Design review of a nanobody against UPF0102 protein MEALZ_3614

This site on MEALZ_3614, a UPF0102 protein from Gammaproteobacteria, posed a problem of mixed chemistry. A helix set charged arginines among nonpolar side chains, while the adjoining loop offered proline rings and exposed backbone. A binder had to cover the greasy surface while accommodating polar groups otherwise satisfied by water.

Target sequence: MLNPFKAKHLVSGESAEEKAHRFLIEQGLQPVARNFRCRLGELDLIMKDGEALVIIEVRYRKSDRFGSALESVTPRKQSRIIAATRFYLSRHPSPCPIRFDVVAVSGNANIDWIKNAFLT

Starting nanobody: DVQLVESGGGLVQAGGSLRLSCAASGFTFSGEAMYWGRQAPGKGREWVSGISWDGSKTLYASSVKGRFTISRDNAKNTLYLQMNNLKPEDTALYYCATYEEDPSNPNILVAYWGQGTQVTVSS

This is the structural model for those sequences.
Amino acid sequence: MLNPFKAKHLVSGESAEEKAHRFLIEQGLQPVARNFRCRLGELDLIMKDGEALVIIEVRYRKSDRFGSALESVTPRKQSRIIAATRFYLSRHPSPCPIRFDVVAVSGNANIDWIKNAFLT
Amino acid sequence: DVQLVESGGGLVQAGGSLRLSCAASGFTFSGEAMYWGRQAPGKGREWVSGISWDGSKTLYASSVKGRFTISRDNAKNTLYLQMNNLKPEDTALYYCATYEEDPSNPNILVAYWGQGTQVTVSS
Repeated sequence: MLNPFKAKHLVSGESAEEKAHRFLIEQGLQPVARNFRCRLGELDLIMKDGEALVIIEVRYRKSDRFGSALESVTPRKQSRIIAATRFYLSRHPSPCPIRFDVVAVSGNANIDWIKNAFLT
Repeated sequence: DVQLVESGGGLVQAGGSLRLSCAASGFTFSGEAMYWGRQAPGKGREWVSGISWDGSKTLYASSVKGRFTISRDNAKNTLYLQMNNLKPEDTALYYCATYEEDPSNPNILVAYWGQGTQVTVSS
């Protein structure tokens, strides 16, 4: 008899990043990489959306207030994301347009996806 | 200031070969991926090949794979494209490129292109 406790409920406690990743796959984006880290910074999700390589910053909203997704990524954080993206591209050539998105995940499972979030 | 200067273009008969060079300055060449692109008459600009910072990973457009070889010499800050078995449809202005921050908005990464070198393949 197989041990029934071997198949734990691995989906419970799903992180904001996991929720965002699944949501974006459902929207048709193709996964490329996750949690890329280098000395210059960290990239949460790297995906393809058609011809574009998309770098996604995942944010968790502590409340279900509308407007928390309108909080911009700070200029300091944007600079770190840009630097980490250049480092990623140096190791993984990708001759395509580069886009930066934000996905905000709330505790009530609402997801707000902001394309081209660094162009505000 | 980033500078990319292509050379080695010319007129060649179909089936011939050319080697393009791209002299780079104004940035840390050995830390960046590099690319070749081209623009044929009446067509938009297209990517041809790419190479990782250390040369360990290469990419090719399907139209040139098996005929073109990208390489780099980080000691000389030079990118190369060896083009063999050239065809008339390879006629284009060839550019090297890298990603840079847009000078007017550092939150945008754009491809920075050189001035290009003309390759003309006669039949």

All structures and binding outcomes here were computed, and none was measured experimentally. Residues were numbered sequentially along each chain, and each variant was compared with the template, meaning the best design up to that point.

(1) Changing Ala33 to Ile and Pro106 to Tyr brought a large predicted loss. Ala33, in the binding loop CDR1, had rested against target Ser90 and Pro93, while Pro106 in CDR3 grazed target Ile82. The variant had no reliable modelled placement. Both changes added bulk, so either might have crowded the interface.

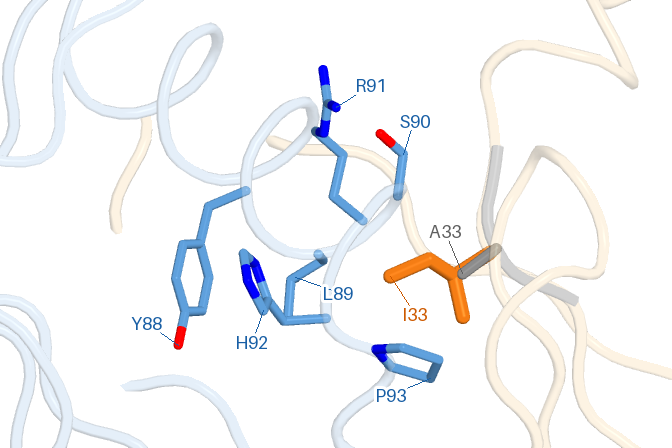
Ala33 to Ile is overlaid on the template's pose near target Ser90 and Pro93, with the old side chain gray, the new one orange and target residues blue. These views use one predicted model apiece and draw its polar contacts as dashes; a bond that most other predictions lack is treated as absent in the text.

(2) With Leu59 changed to Tyr, the variant came out behind in the prediction. This CDR2 leucine had lain against target Pro93 and Pro95. The new complex was too uncertain to interpret, but a compact aliphatic group may have suited those rings better than a longer phenol.

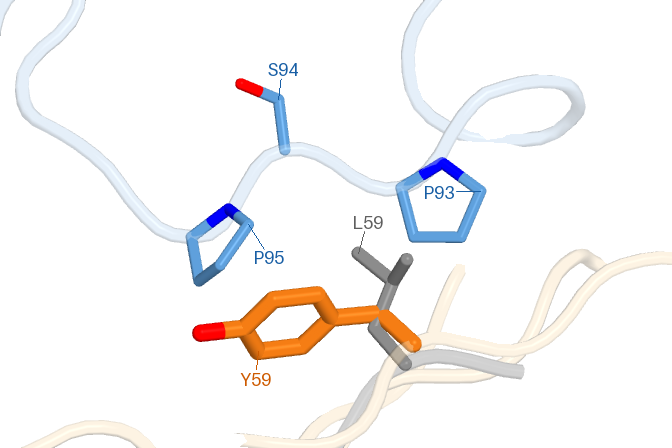
Leu59 to Tyr is shown beside target Pro93, Ser94 and Pro95.

(3) Gly31 to Asp with Ser52 to Tyr fell far behind in the prediction. Gly31 in CDR1 had only brushed target Ser90, whereas Ser52 in CDR2 sat against target Arg91 and Pro93. No dependable arrangement emerged. A ring in the serine's small space was a plausible cause, though not an isolated one.

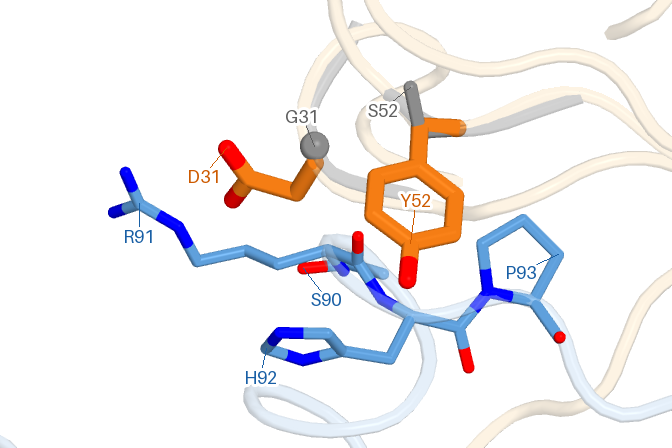
Ser52 to Tyr and Gly31 to Asp are overlaid on the template's pose along target Ser90 through Pro93.

(4) Glu101 to Pro produced a large predicted gain. In CDR3, the glutamate had contacted target Ile82 and formed a salt bridge with target Arg86; proline simply lay against that arginine. With binder Glu32 and Glu100 already pairing with it, another acid may have been unnecessary, and proline may have stiffened the loop. This variant became the template.

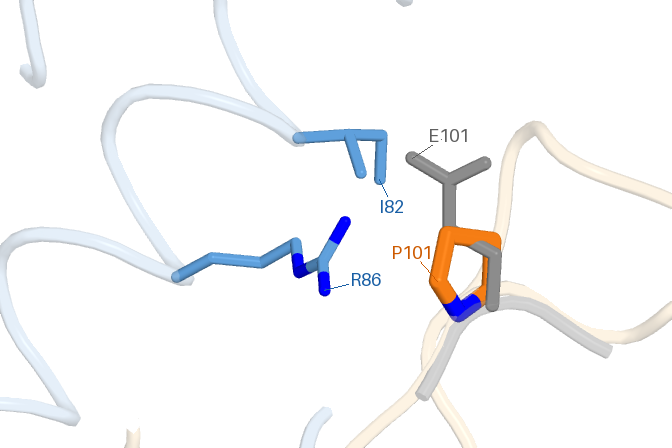
Glu101 to Pro is shown with target Ile82 and Arg86.

(5) Pairing Glu32 to Asp with Ser52 to Phe gave a large predicted loss. Glu32 in CDR1 had formed a salt bridge with target Arg86, and Ser52 had touched target Pro93. The variant could not be placed with confidence. An aromatic ring at position 52 again suggested crowding, although the shorter acid's effect was not separated.

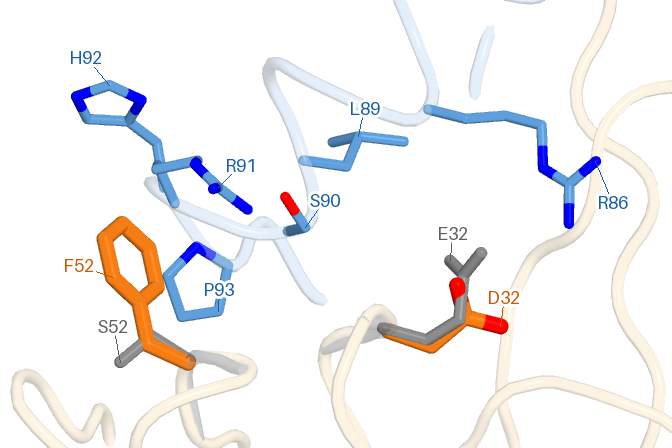
Ser52 to Phe and Glu32 to Asp are overlaid on the template's pose near target Arg86 and Pro93.

(6) Glu32 to Tyr and Tyr99 to Phe left the variant far behind in the prediction. The first removed the charge paired with target Arg86. The second, in CDR3, kept a ring where tyrosine had met target Leu89 and Ile98, but removed the hydroxyl that probably made its hydrogen bonds to the backbone of target Ser94 and Cys96. The resulting geometry was uncertain, and either change could have been responsible.

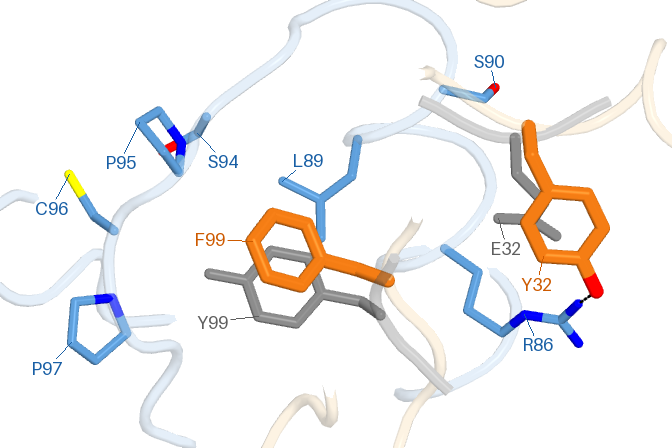
Tyr99 to Phe and Glu32 to Tyr appear with target Arg86, Leu89, Ser94 and Cys96.

(7) Ile108 to Met plus Leu109 to Trp left the prediction essentially level. In CDR3, residue 108 moved from target Phe118 and Leu119 to target Arg99. Tryptophan kept leucine's contacts with target Ile82, Thr85, Arg86 and Phe100, adding Leu89 and Ile98, the latter with a backbone hydrogen bond. Losses elsewhere may have offset this, as binder Glu100 and Pro101 gave up interactions with target Arg86, and binder Asn107 its hydrogen bond to target Gln78. The template stayed.

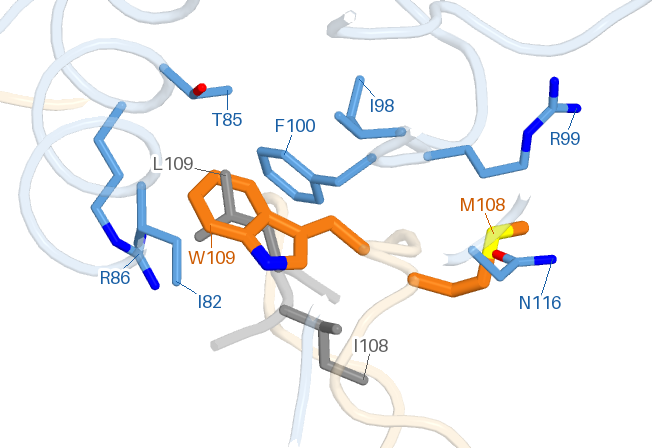
Leu109 to Trp and Ile108 to Met appear among target Ile82, Ile98, Arg99 and Phe100.

(8) With Gly31 changed to Glu and Glu100 to Leu, the variant came out ahead in the prediction. Residue 31 still only skimmed target Ser90. Residue 100 in CDR3 traded its salt bridge with target Arg86 for a marginal contact, while binder Leu109 gained contact with target Ile98. The loop may have settled better with less charge, though neither change was tested alone. Both were carried forward.

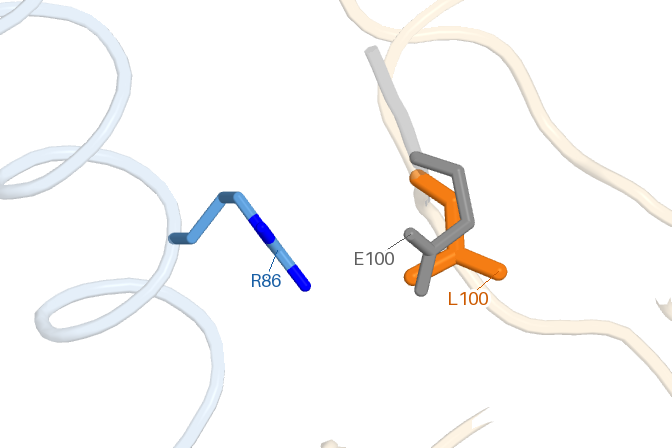
Glu100 to Leu is shown beside target Arg86.

(9) Glu32 to Arg and Asn105 to Thr led to a large predicted loss. The nanobody adopted a different pose, with Arg32 near the like charge of target Arg59 and the salt bridge to target Arg86 gone. Residue 105 in CDR3 lost its faint contacts with target Phe118, Leu119 and Thr120. Charge reversal seemed the likelier cause.

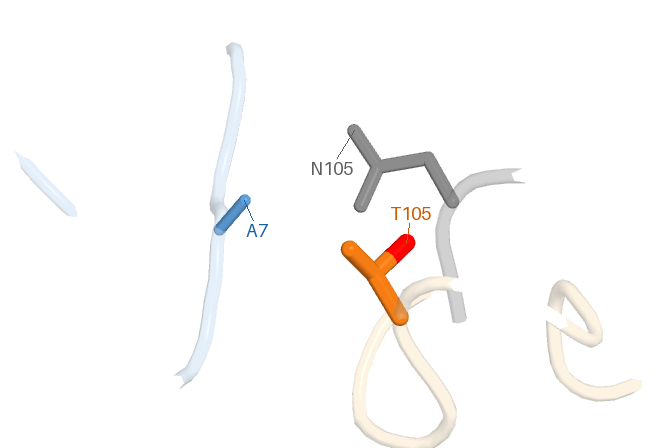
Asn105 to Thr is shown near target Ala7, with the template laid onto the variant's pose.

(10) Tyr35 to His put the variant far behind in the prediction. This CDR1 tyrosine had covered target Pro93, Ser94 and Pro95 and hydrogen-bonded to the Ser94 backbone. Histidine lost both that bond and the Pro95 contact, suggesting that its smaller, more polar ring covered the loop poorly.

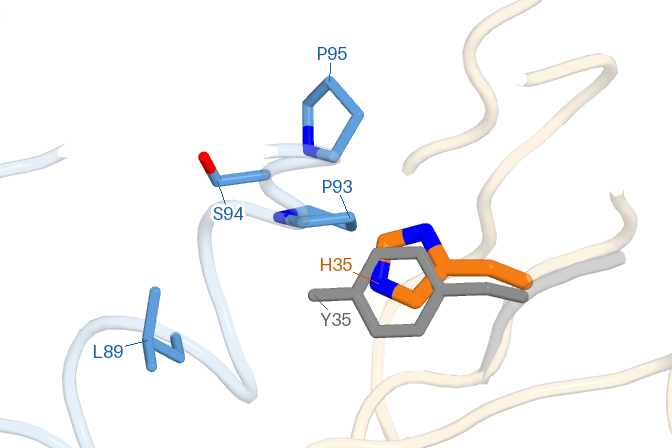
Tyr35 to His appears with target Pro93, Ser94 and Pro95.

(11) For Ala33 to Val with Leu59 to Tyr, the predicted loss was large. Both original residues had met target Pro93, and the alanine also touched target Ser90. No trustworthy complex was obtained. Tyrosine had already been unfavorable alone, so any cost from valine's branching remained unresolved.

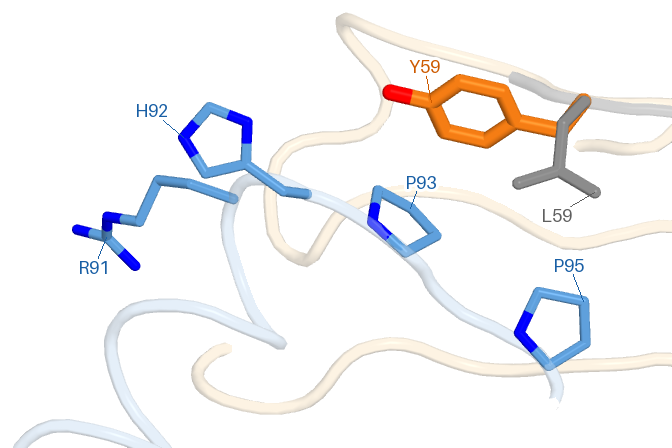
Leu59 to Tyr is overlaid on the template's pose near target Pro93 and Pro95.

(12) Glu32 to Asp together with Tyr99 to Asn yielded a predicted gain. Aspartate preserved the salt bridge to target Arg86. Tyrosine had contacted target Cys96 and Ile98 and bonded to the Cys96 backbone, whereas asparagine scarcely reached them. Binder Ala33 also lost contact with target Ser90. The contacts did not explain the gain, but both changes entered the template.

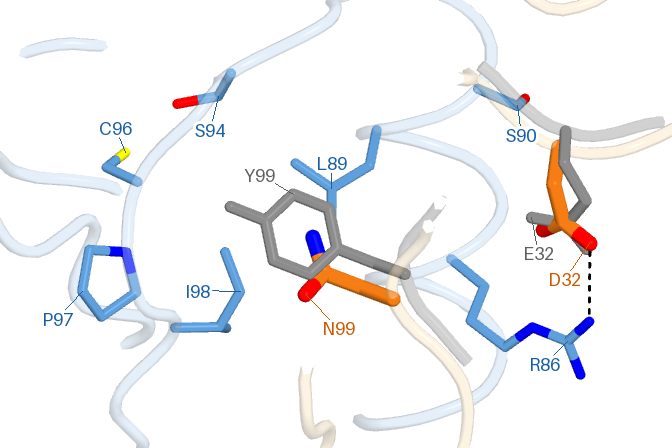
Tyr99 to Asn and Glu32 to Asp are shown with target Arg86, Cys96 and Ile98.

(13) Ile51 to Met made no appreciable difference to the prediction. Either side chain at this CDR2 position only grazed target Pro93, consistent with a peripheral role. Binder Ser52 picked up contact with target Arg91, but the change was not kept.

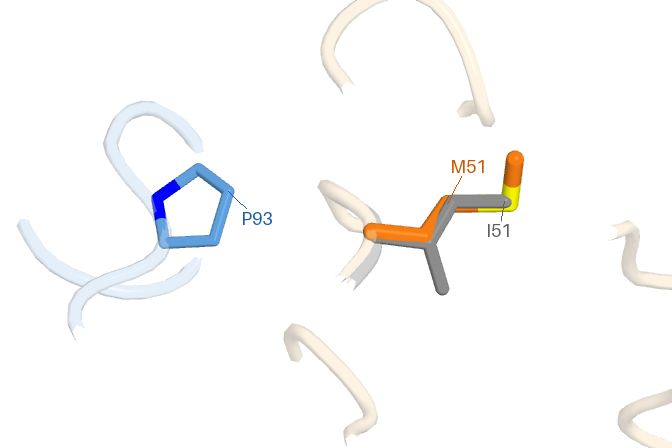
Ile51 to Met is shown near target Pro93.

(14) Changing Tyr35 to Arg and Asn107 to Val resulted in a large predicted loss. Arginine retained only a glancing contact with target Ser94. Valine in CDR3 still touched target Gln78 but could not hydrogen-bond to it, and neighboring binder residues lost interactions with target Phe118 and Arg86. As with histidine at position 35, poorer coverage of the proline loop was a likely contributor.

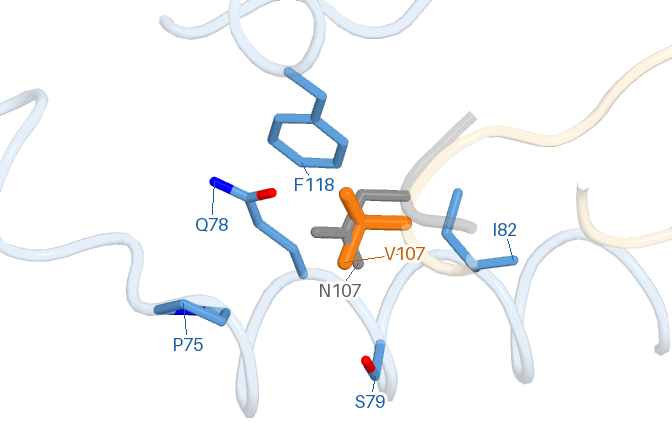
Asn107 to Val appears among target Pro75, Gln78 and Phe118.

(15) Tyr35 to Phe with Asn107 to Phe came out about even in the prediction. Phe35 lost the backbone hydrogen bond but still covered target Pro93 through Pro95. Phe107 gave up hydrogen bonding and lay against target Pro75, Gln78, Ser79 and Phe118. The ring at position 35 seemed to matter more than its hydroxyl, unless Phe107 masked a cost. Neither change was retained.

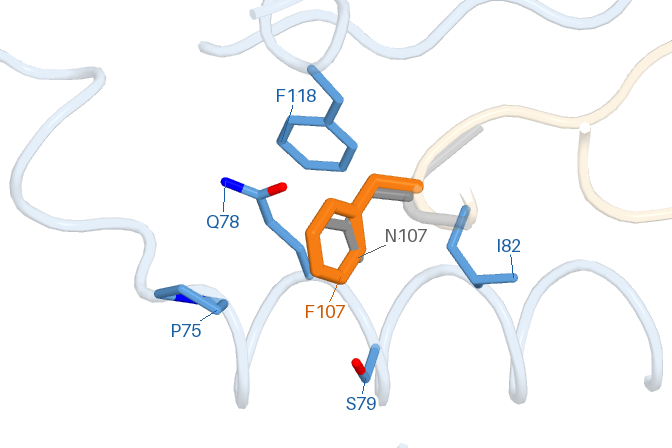
Asn107 to Phe is shown with target Pro75, Gln78, Ser79 and Phe118.

(16) Trp53 to Gln combined with Asn107 to Phe finished far behind in the prediction. Trp53 in CDR2 had leaned on target Ser90 and Arg91, with a backbone hydrogen bond to Ser90, and Asn107 had bonded to target Gln78. The variant found no convincing position. Since Phe107 had been tolerated in the previous variant, losing the broad indole ring was the likelier cause.

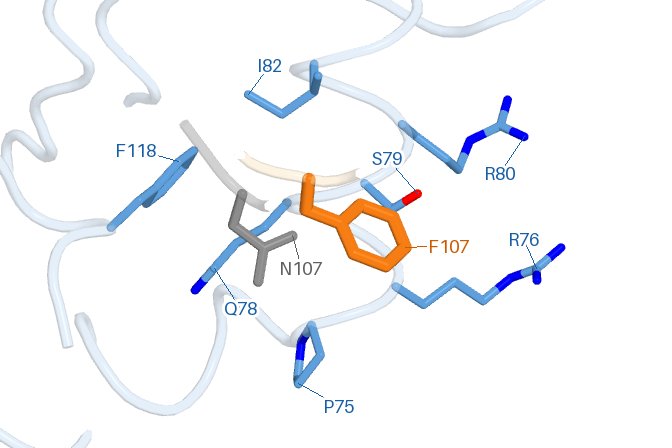
Asn107 to Phe is overlaid on the template's pose near target Pro75, Gln78 and Phe118.

(17) Lys57 to Ser and Leu59 to Tyr incurred a large predicted loss. In CDR2, the short serine lost lysine's hydrogen bond to the backbone of target Arg91, while residue 59 shifted from target Pro93 to Pro95. Both may have contributed, and every variant carrying Tyr59 had fallen behind.

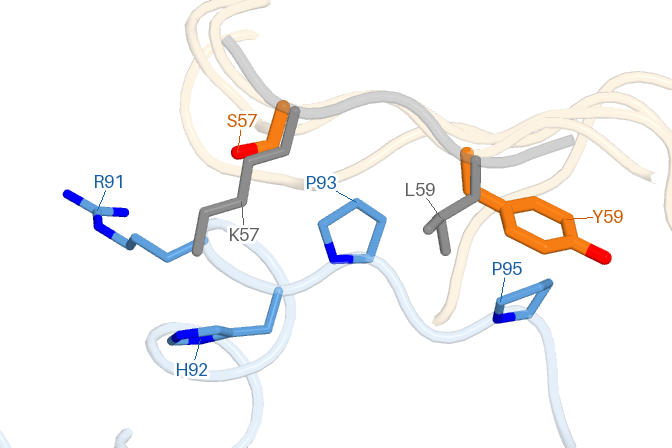
Lys57 to Ser and Leu59 to Tyr appear with target Arg91, Pro93 and Pro95.

The best design was variant 12, which carried Gly31 to Glu, Glu32 to Asp, Tyr99 to Asn, Glu100 to Leu and Glu101 to Pro. It came out far ahead of the start in the prediction, with a confidently modelled interface.

Final nanobody: DVQLVESGGGLVQAGGSLRLSCAASGFTFSEDAMYWGRQAPGKGREWVSGISWDGSKTLYASSVKGRFTISRDNAKNTLYLQMNNLKPEDTALYYCATNLPDPSNPNILVAYWGQGTQVTVSS

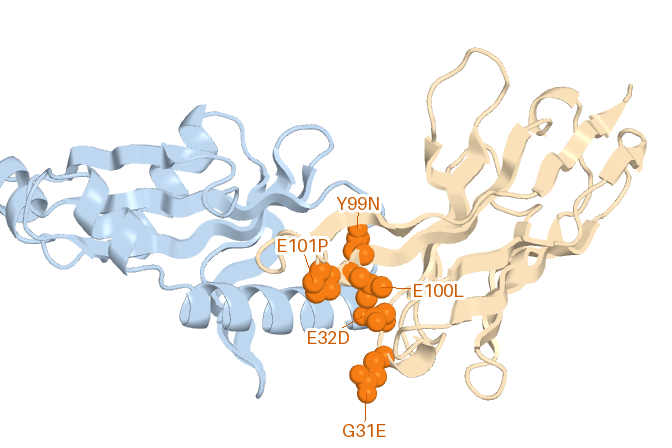
The whole final complex is shown with the target pale blue, the binder pale orange and the side chains that differ from the start as orange spheres.

Along the target helix, the predictions favored an acid at binder position 32 paired with target Arg86, and proline at 101 resting against it. Further acids at 100 and 101 were dispensable, as was the tyrosine at 99. Binder Ile108 and Leu109 supplied nonpolar contact around target Phe118, Leu119, Ile82 and Phe100, and a methionine and tryptophan pair offered no advantage there.

Along target Ser90 through Pro95, the predictions favored a binder with tyrosine, or possibly phenylalanine, at 35, tryptophan at 53, lysine at 57, leucine at 59 and small residues at 33 and 52. The clearest things to avoid were histidine at 35 and tyrosine at 59, each tested alone. Paired changes also argued, less directly, against bulk at 33 or 52, arginine at 35, glutamine at 53 and removing the negative charge at 32.